# Changes to an antibody Fv against a winged helix-turn-helix protein

The starting design is an antibody Fv that uses both chains to meet its target, a winged helix-turn-helix domain-containing protein.

Target sequence: MEKATEIKLTKSEQRVFDYMVQFGSITSLEAITDLGNTRLSATIFTLKKKGVVIGGETITVTNRFKEKRYVKRYYIG

Starting design: VH: QVQLQESGPGLVKPSQTLSLTCSFSGFPLSTSPVAVGWIRQPSGKGLEWLAYIFSDGDTYYNPSLKSRLTISKDTSKNQVSLKITSVTAADTAVYFCARSRKGAIEYWGQGTLVTVSS VL: DIQMTQSTSSLSASVGDRVTITCRASQRIKKMLAWYQQKPGKAVKLLIYYADKLRSGVPSRFSGSGSGTDYTLTISSLQQEDFATYFCQQGFVPPYTFGQGTKLEIK

Co-folded model of the target and the binder:
């Protein structure tokens, strides 16, 4: 194999990556509150495009109006 | 306790399709934040990652083999399966089921030998 | 693809010795490095993940270190049961790749 170009993560990608390693997973709420990232799904998309293997699971949360909502939780496989 | 067990044909003729099944217990794939998939090791050679599948159905394949590999799951049976088409002697190996999280394989099956021979 | 190189393919040592096995990645892998123990007829065991984290249930004589491209597995006092082949693996990006293995032989 020829020498491959080193994979580099942007600052936003690195923070999301490190969060998933340290805490196991990430949701959009955690991305906003802990990282200030309001575009988690976009960051996950670019991480996947760079080759990071990321799984997702849908979890159920209840909003303040007692309505069930479904959110995506992402994790490194 | 997490357990993974491979089952496979033992012997496959060249040009046929190799089918493997991993039956696992101790976790439900549908709600576990892990990847399940396959690693192989030819006799006296290194380990080679083949494929992972996630509970949401996303799949990832080794690019060198992607055209010949299909990974699938049956979450109601706690099973993950791999098919390798058009096998040759180069596909002779011990095949391991694997459960991965954070890029590390936490649990391996015992492995099942598959020999490709006429 | 990220190549993983273990420069030593086999290594002989005595019970009680300190043993180190090295592993080099062809690019930085963000500490996404695992070490495995393989014995004939046995399931492969994860020893170390994230370069330096000891898997629960693994004896404390095993340790890992490294960052960037250079990683090391250390067995501080070799025991009879440590006769095995040891592999490193990068888990940063696919294809996930393994070192060729280092066979540890006990004298």
């Amino acid at each position: 194999m020829e020498k491959a170009t080193e994979i580099k993560l942007t600052k936003s990608e690195q923070r999301v990556f490190d969060y998933m390693v340290q805490f196991g997973s990430i949701t959009s709420l955690e991305a906003i509150t802990d990282l200030g990232n309001t575009r988690l799904s976009a960051t996950i998309f670019t991480l996947k495009k760079k080759g990071v293997v990321i799984g997702g699971e849908t979890i159920t949360v209840t909003n303040r109006f007692k309505e069930k909502r479904y959110v995506k939780r992402y994790y490194i496989g | 306790q997490v357990q993974l067990q491979e089952s496979g044909p033992g012997l496959v003729k060249p040009s046929q399709t190799l089918s493997l099944t991993c039956s696992f217990s101790g976790f439900p794939l549908s709600t576990s934040p892990v990847a399940v998939g396959w690693i192989r090791q030819p006799s006296g050679k290194g380990l080679e990652w083949l494929a992972y599948i996630f509970s949401d159905g996303d799949t990832y394949y080794n690019p060198s083999l992607k055209s010949r590999l299909t990974i699938s799951k049956d979450t109601s049976k706690n099973q993950v399966s791999l098919k390798i088409t058009s096998v040759t002697a180069a596909d002779t190996a011990v095949y391991f089921c694997a459960r991965s999280r954070k890029g590390a394989i936490e649990y391996w099956g015992q492995g099942t030998l598959v020999t490709v021979s006429s | 693809d990220i190549q993983m190189t273990q420069s030593t393919s086999s290594l002989s040592a005595s019970v009680g010795d300190r043993v180190t096995i090295t592993c080099r990645a062809s690019q930085r892998i963000k500490k996404m490095l695992a070490w495995y123990q393989q014995k004939p007829g046995k399931a492969v065991k994860l020893l170390i993940y994230y370069a330096d984290k000891l898997r629960s249930g693994v004896p404390s004589r095993f340790s890992g270190s490294g960052s960037g491209t250079d990683y090391t597995l250390t067995i501080s006092s070799l025991q009879q049961e440590d006769f095995a082949t040891y592999f490193c693996q990068q888990g940063f990006v696919p294809p996930y790749t393994f070192g060729q293995g280092t066979k540890l032989e006990i004298k």

Numbering is sequential along each chain. All structures and effects on binding are a prediction model's estimates, not measurements.

Heavy-chain F54 and Y60 lie against the target strand around I54, while the third heavy-chain loop makes backbone hydrogen bonds to target I76 and G77. Light-chain M32, Y50, F92 and V93 cover a nonpolar surface that includes target I7, L9, F17 and V21. Each mutant is built on, and compared with, the best design so far, called the parent sequence.

## Light-chain K30Q

Light-chain K30 rests against target Q14 and hydrogen-bonds to it. With glutamine, predicted binding is stronger, and K30Q enters the parent sequence. Q30 keeps the bond and reaches target F17, although some heavy-chain polar contacts drop out. A neutral side chain may be easier to accommodate beside that ring.

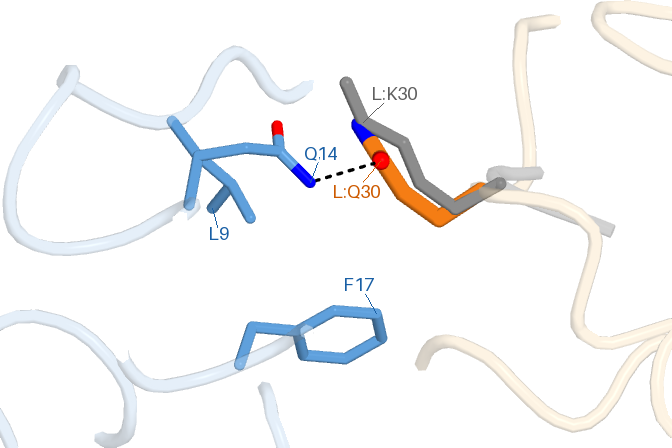
Light-chain K30Q is shown with the old side chain in gray, the new one in orange and target L9, Q14 and F17 in blue. Here and below, any dashes link polar atoms that lie close in one sampled model; only those that persist from model to model count as bonds in the text.

## Heavy-chain G103R, light-chain Q27N and F92N

Heavy-chain G103 bonds to the backbone of target G77. Light-chain Q27 bonds to the backbone of target T5 and I7, and F92 covers target I7 and F17. This mutant ranks far worse. R103 keeps its bond and adds one to target V53, but N27 loses its bonds and N92 has no lasting contact. Losing the aromatic ring is a plausible cause, though the changes are not separated here.

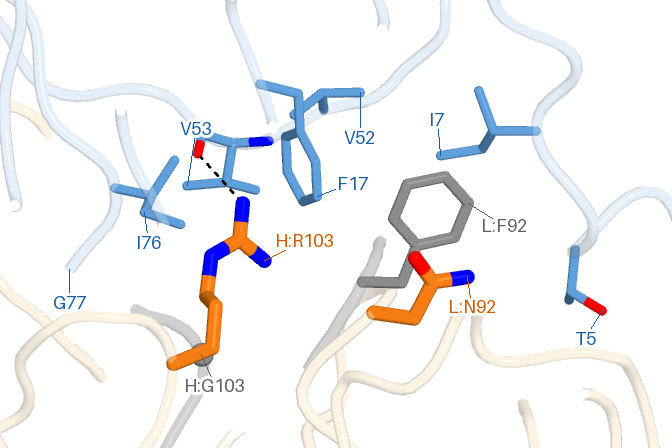
Heavy-chain G103R and light-chain F92N appear with target T5, I7, F17, V53, I76 and G77.

## Heavy-chain K102Y, light-chain Y96F

Heavy-chain K102 bonds to target V21 and, through its backbone, to I76 and G77; light-chain Y96 grazes target V53. Predicted binding is about the same, so the parent sequence stays. Y102 trades the V21 bond for packing across target V21 and G24, and F96 settles against V53. The surviving backbone bonds may explain the tolerance.

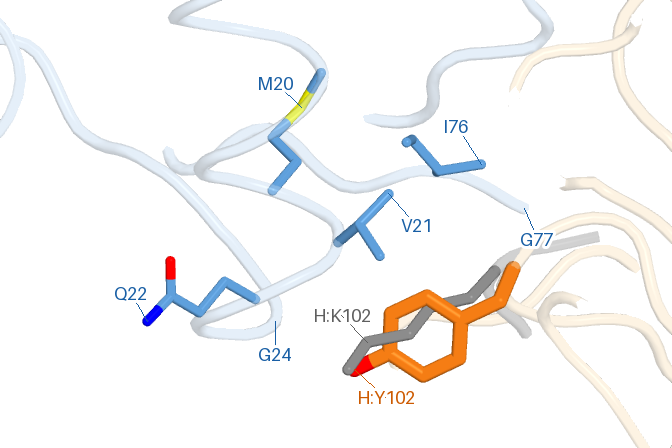
Heavy-chain K102Y is drawn with target V21, G24, I76 and G77.

## Heavy-chain T31R, R101S and K102N

Heavy-chain T31 skims target E57, R101 skims G24, I76 and G77, and K102 lies against target V21. The mutant ranks level with the parent sequence and is not kept. N102 preserves the lysine's hydrogen bonds, while R31 and S101 remain peripheral. Positive charge at heavy-chain 101 and 102 appears dispensable.

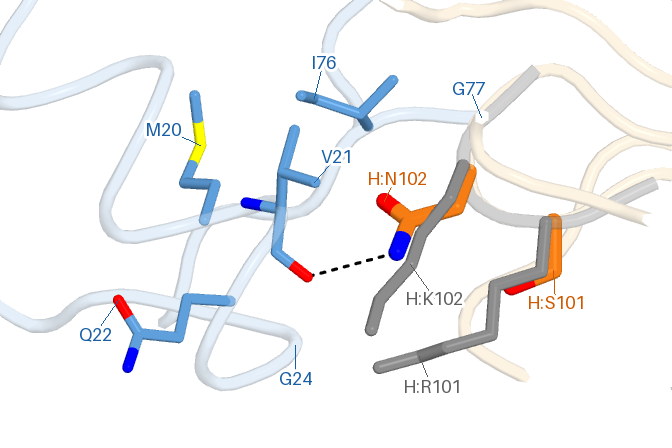
Heavy-chain K102N and R101S are shown near target V21, G24, I76 and G77.

## Light-chain F92D

The ring of light-chain F92 sits on target I7 and F17. Aspartate alone makes a far poorer predicted binder. D92 only brushes F17, and light-chain R28 loses its salt bridge to target E6. A short, charged group probably leaves this nonpolar patch uncovered and is costly to bury.

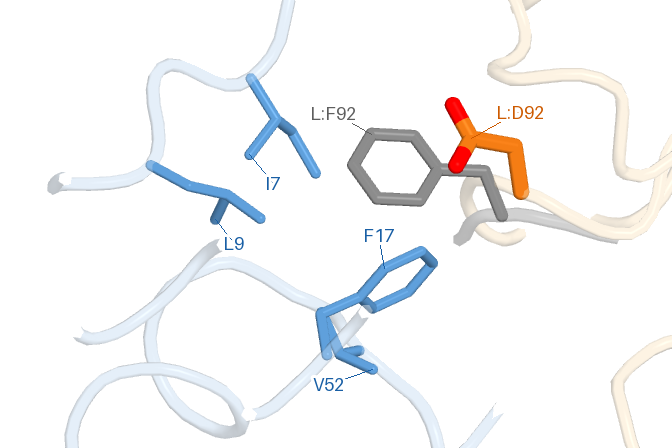
Light-chain F92D appears with target I7, L9, F17 and V52.

## Heavy-chain V34A, S100G and G103P

Heavy-chain V34 and S100 lightly touch target Y75 and G77, respectively, and G103 bonds to the G77 backbone. The ranking hardly moves, and the parent sequence stands. A34 and G100 make no stable contact, and both P103 and K102 lack the former backbone bonds to G77. Proline cannot donate such a bond, but the contacts do not explain why the loss costs so little.

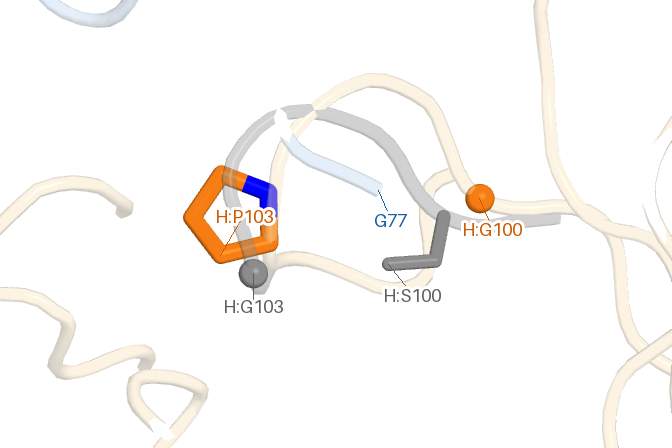
Heavy-chain G103P and S100G are drawn beside target G77.

## Heavy-chain A35T, light-chain Q27Y and Q30E

Heavy-chain A35 has no regular partner. Light-chain Q27 bonds to target T5 and I7, while Q30 meets target Q14 and F17. The combination comes out behind in the prediction. T35 grazes target G77, Y27 lies along target A4 to E6 without the backbone bonds, and E30 keeps the Q14 bond while touching target L9 and F17. Either the lost bonds or a charge beside nonpolar residues could be responsible.

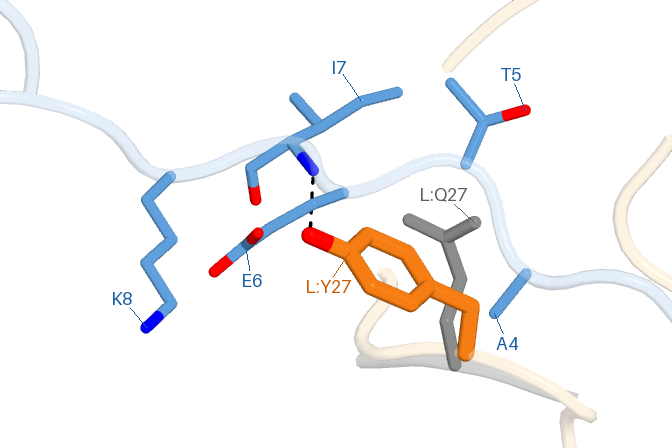
Light-chain Q27Y is shown along target A4, T5, E6, I7 and K8.

## Light-chain F92M

Methionine replaces the light-chain ring that spans target I7 and F17. This mutant is expected to be a weaker binder. M92 holds F17 but loses I7. The penalty is smaller than with aspartate, suggesting that nonpolar character helps and that a broad ring covers the patch more fully.

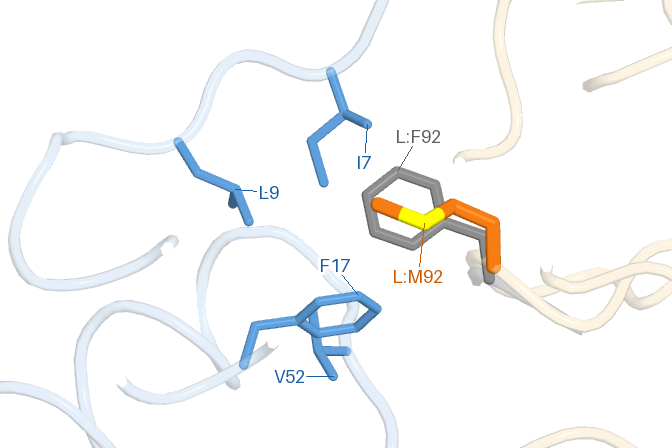
Light-chain F92M is drawn among target I7, L9, F17 and V52.

## Heavy-chain R101S and K102S, light-chain Q30G

Heavy-chain R101 is peripheral, K102 engages target V21, I76 and G77, and light-chain Q30 contacts target Q14 and F17. Predicted binding is weaker. S102 retains only the I76 backbone bond, and G30 gives up the Q14 bond. Since R101S is tolerated in an earlier combination, the other changes are likelier causes.

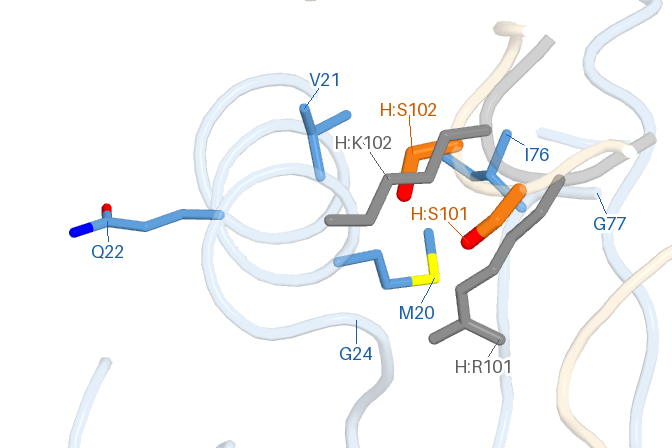
Heavy-chain K102S and R101S appear with target V21, G24, I76 and G77.

## Heavy-chain T31Y and A35K

Heavy-chain T31 just reaches target E57, and A35 makes no consistent contact. The pair ranks better, and both changes join the parent sequence. K35 bonds to the backbone of target G77. Y31 has no firm contact, but neighboring heavy-chain S32 now engages target E57 and Y75. Either set of new contacts could account for the gain.

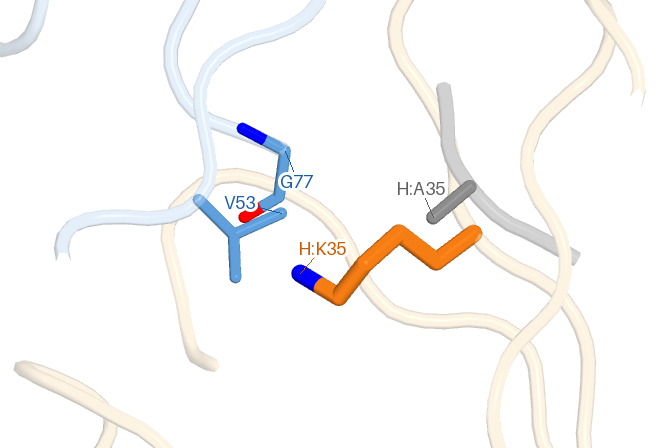
Heavy-chain A35K is shown with target V53 and G77.

## Heavy-chain L29F and K35A, light-chain P94A

Heavy-chain L29 has no settled target contact, K35 bonds to target G77, and light-chain P94 rests on target V53. This mutant comes out ahead in the prediction and becomes the parent sequence, returning heavy-chain 35 to alanine.

Light-chain A94 forms a backbone hydrogen bond with target G51, plausibly using the amide hydrogen that proline lacks. Heavy-chain D56 and D58 regain contacts with target G56 and K48, while the K35 bond and the S32 contacts disappear. F29 does not engage the target, though it could influence its loop's shape. No single change can be given the credit.

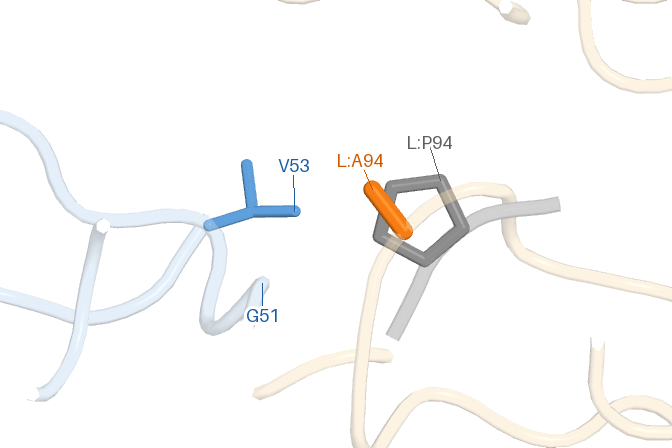
Light-chain P94A appears beside target G51 and V53.

## Light-chain A94K

Light-chain A94 meets target G51 through its backbone. Lysine leaves predicted binding essentially unchanged and is not carried forward. K94 keeps the bond and adds packing on G51, suggesting that the backbone matters more here than the side chain.

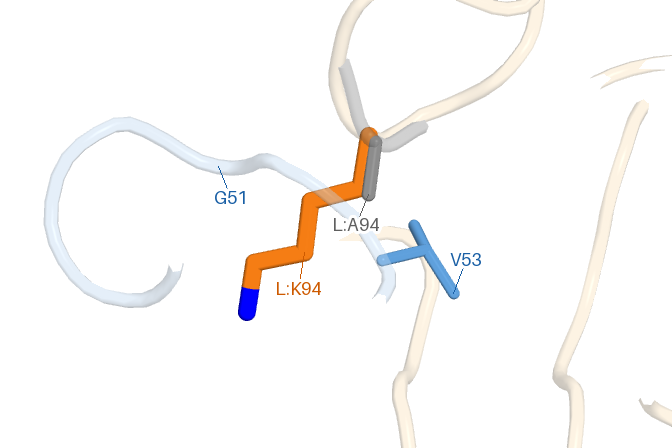
Light-chain A94K is drawn with target G51 and V53.

## Heavy-chain Y31T, light-chain A94R

Heavy-chain Y31 now brushes target E57, and light-chain A94 bonds to target G51. The mutant ranks about even, leaving the parent sequence in place. T31 stays marginal, and R94 makes the same contacts as lysine. This fits a backbone role at light-chain 94 and little need for the tyrosine.

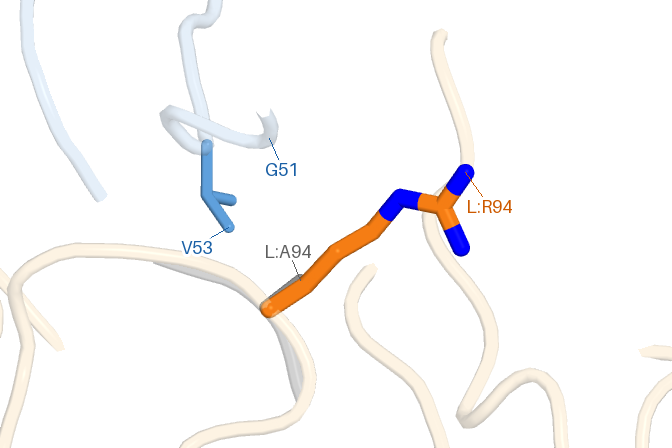
Light-chain A94R is shown next to target G51 and V53.

## Heavy-chain S55N and R101E

Heavy-chain S55 skims target G56 and Y75, as R101 does G24, I76 and G77. The prediction shows no clear difference, and neither change is kept. N55 has no lasting contact, E101 remains at the edge, and heavy-chain K102 loses its packing on target V21. Both changed sites are probably too loosely engaged to matter much.

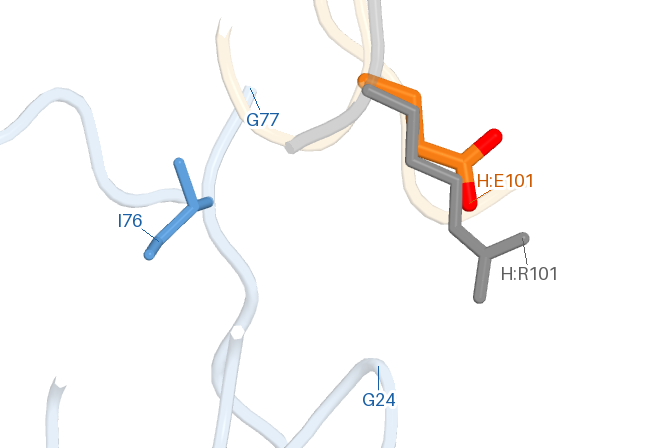
Heavy-chain R101E appears with target G24, I76 and G77.

## Heavy-chain P33G

Heavy-chain P33 leans on target Y75. The glycine mutant is expected to bind about as well, and the parent sequence keeps proline. G33 only grazes target Y75 and I76, but heavy-chain Y31 gains bonds to target E57 and T58. A more flexible loop may be exchanging one contact for others.

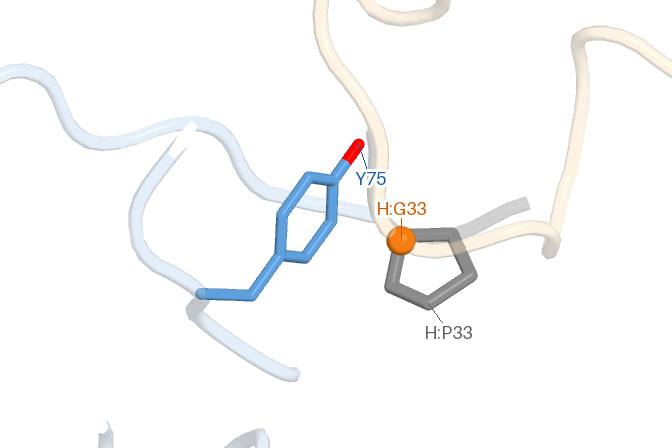
Heavy-chain P33G is drawn beside target Y75.

## Light-chain Y50M

Light-chain Y50 lies against target V21. Methionine ranks much the same and is not adopted. M50 also covers V21, so nonpolar contact seems sufficient without the ring or its hydroxyl.

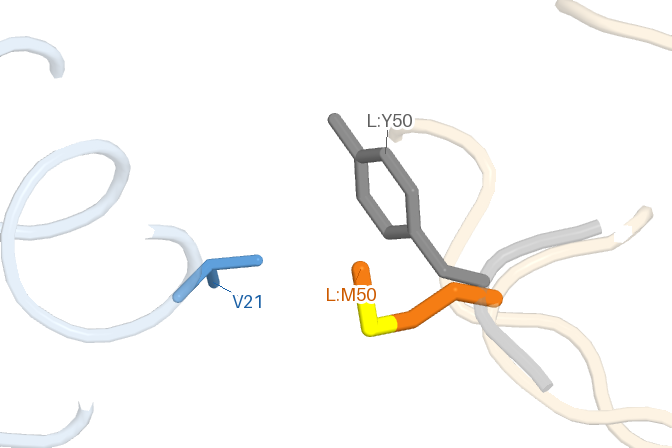
Light-chain Y50M is shown with target V21.

## Heavy-chain L29F and T31Y with light-chain K30Q and P94A

The best design overall carries these four changes. It ranks far better than the start, and its interface is predicted with confidence.

Final design: VH: QVQLQESGPGLVKPSQTLSLTCSFSGFPFSYSPVAVGWIRQPSGKGLEWLAYIFSDGDTYYNPSLKSRLTISKDTSKNQVSLKITSVTAADTAVYFCARSRKGAIEYWGQGTLVTVSS VL: DIQMTQSTSSLSASVGDRVTITCRASQRIQKMLAWYQQKPGKAVKLLIYYADKLRSGVPSRFSGSGSGTDYTLTISSLQQEDFATYFCQQGFVAPYTFGQGTKLEIK

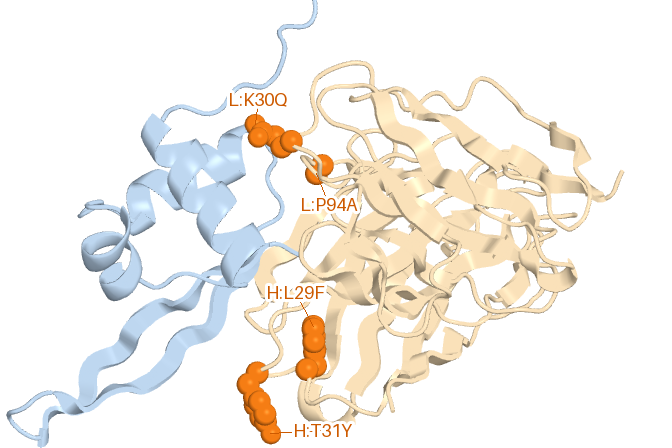
The whole final complex is shown with the target in pale blue, the binder in pale orange and the side chains that differ from the start as orange spheres.

## What the predictions favor

The clearest preference is for phenylalanine at light-chain 92, over target I7, L9 and F17. Methionine falls short there, and aspartate much further. Nearby, the predictions favor glutamine over lysine at light-chain 30, where it meets both target Q14 and F17. Light-chain 94 appears to want a backbone able to bond to target G51, which alanine, lysine and arginine all provide.

On the heavy-chain side, F54, D56, D58 and Y60 hold the target surface around V53 to G56, with salt bridges to K48 and K72, although no mutant tests them. Heavy-chain 102 keeps its backbone bond to target I76 with every side chain tried. Heavy-chain 31, 33, 55 and 101 leave room for variation, and light-chain 50 accepts either tyrosine or methionine against target V21.

The predictions argue most strongly against small polar or charged residues at light-chain 92. Less certainly, because the evidence comes from combined changes, they also discourage proline at light-chain 94 and replacing the glutamines at light-chain 27 and 30.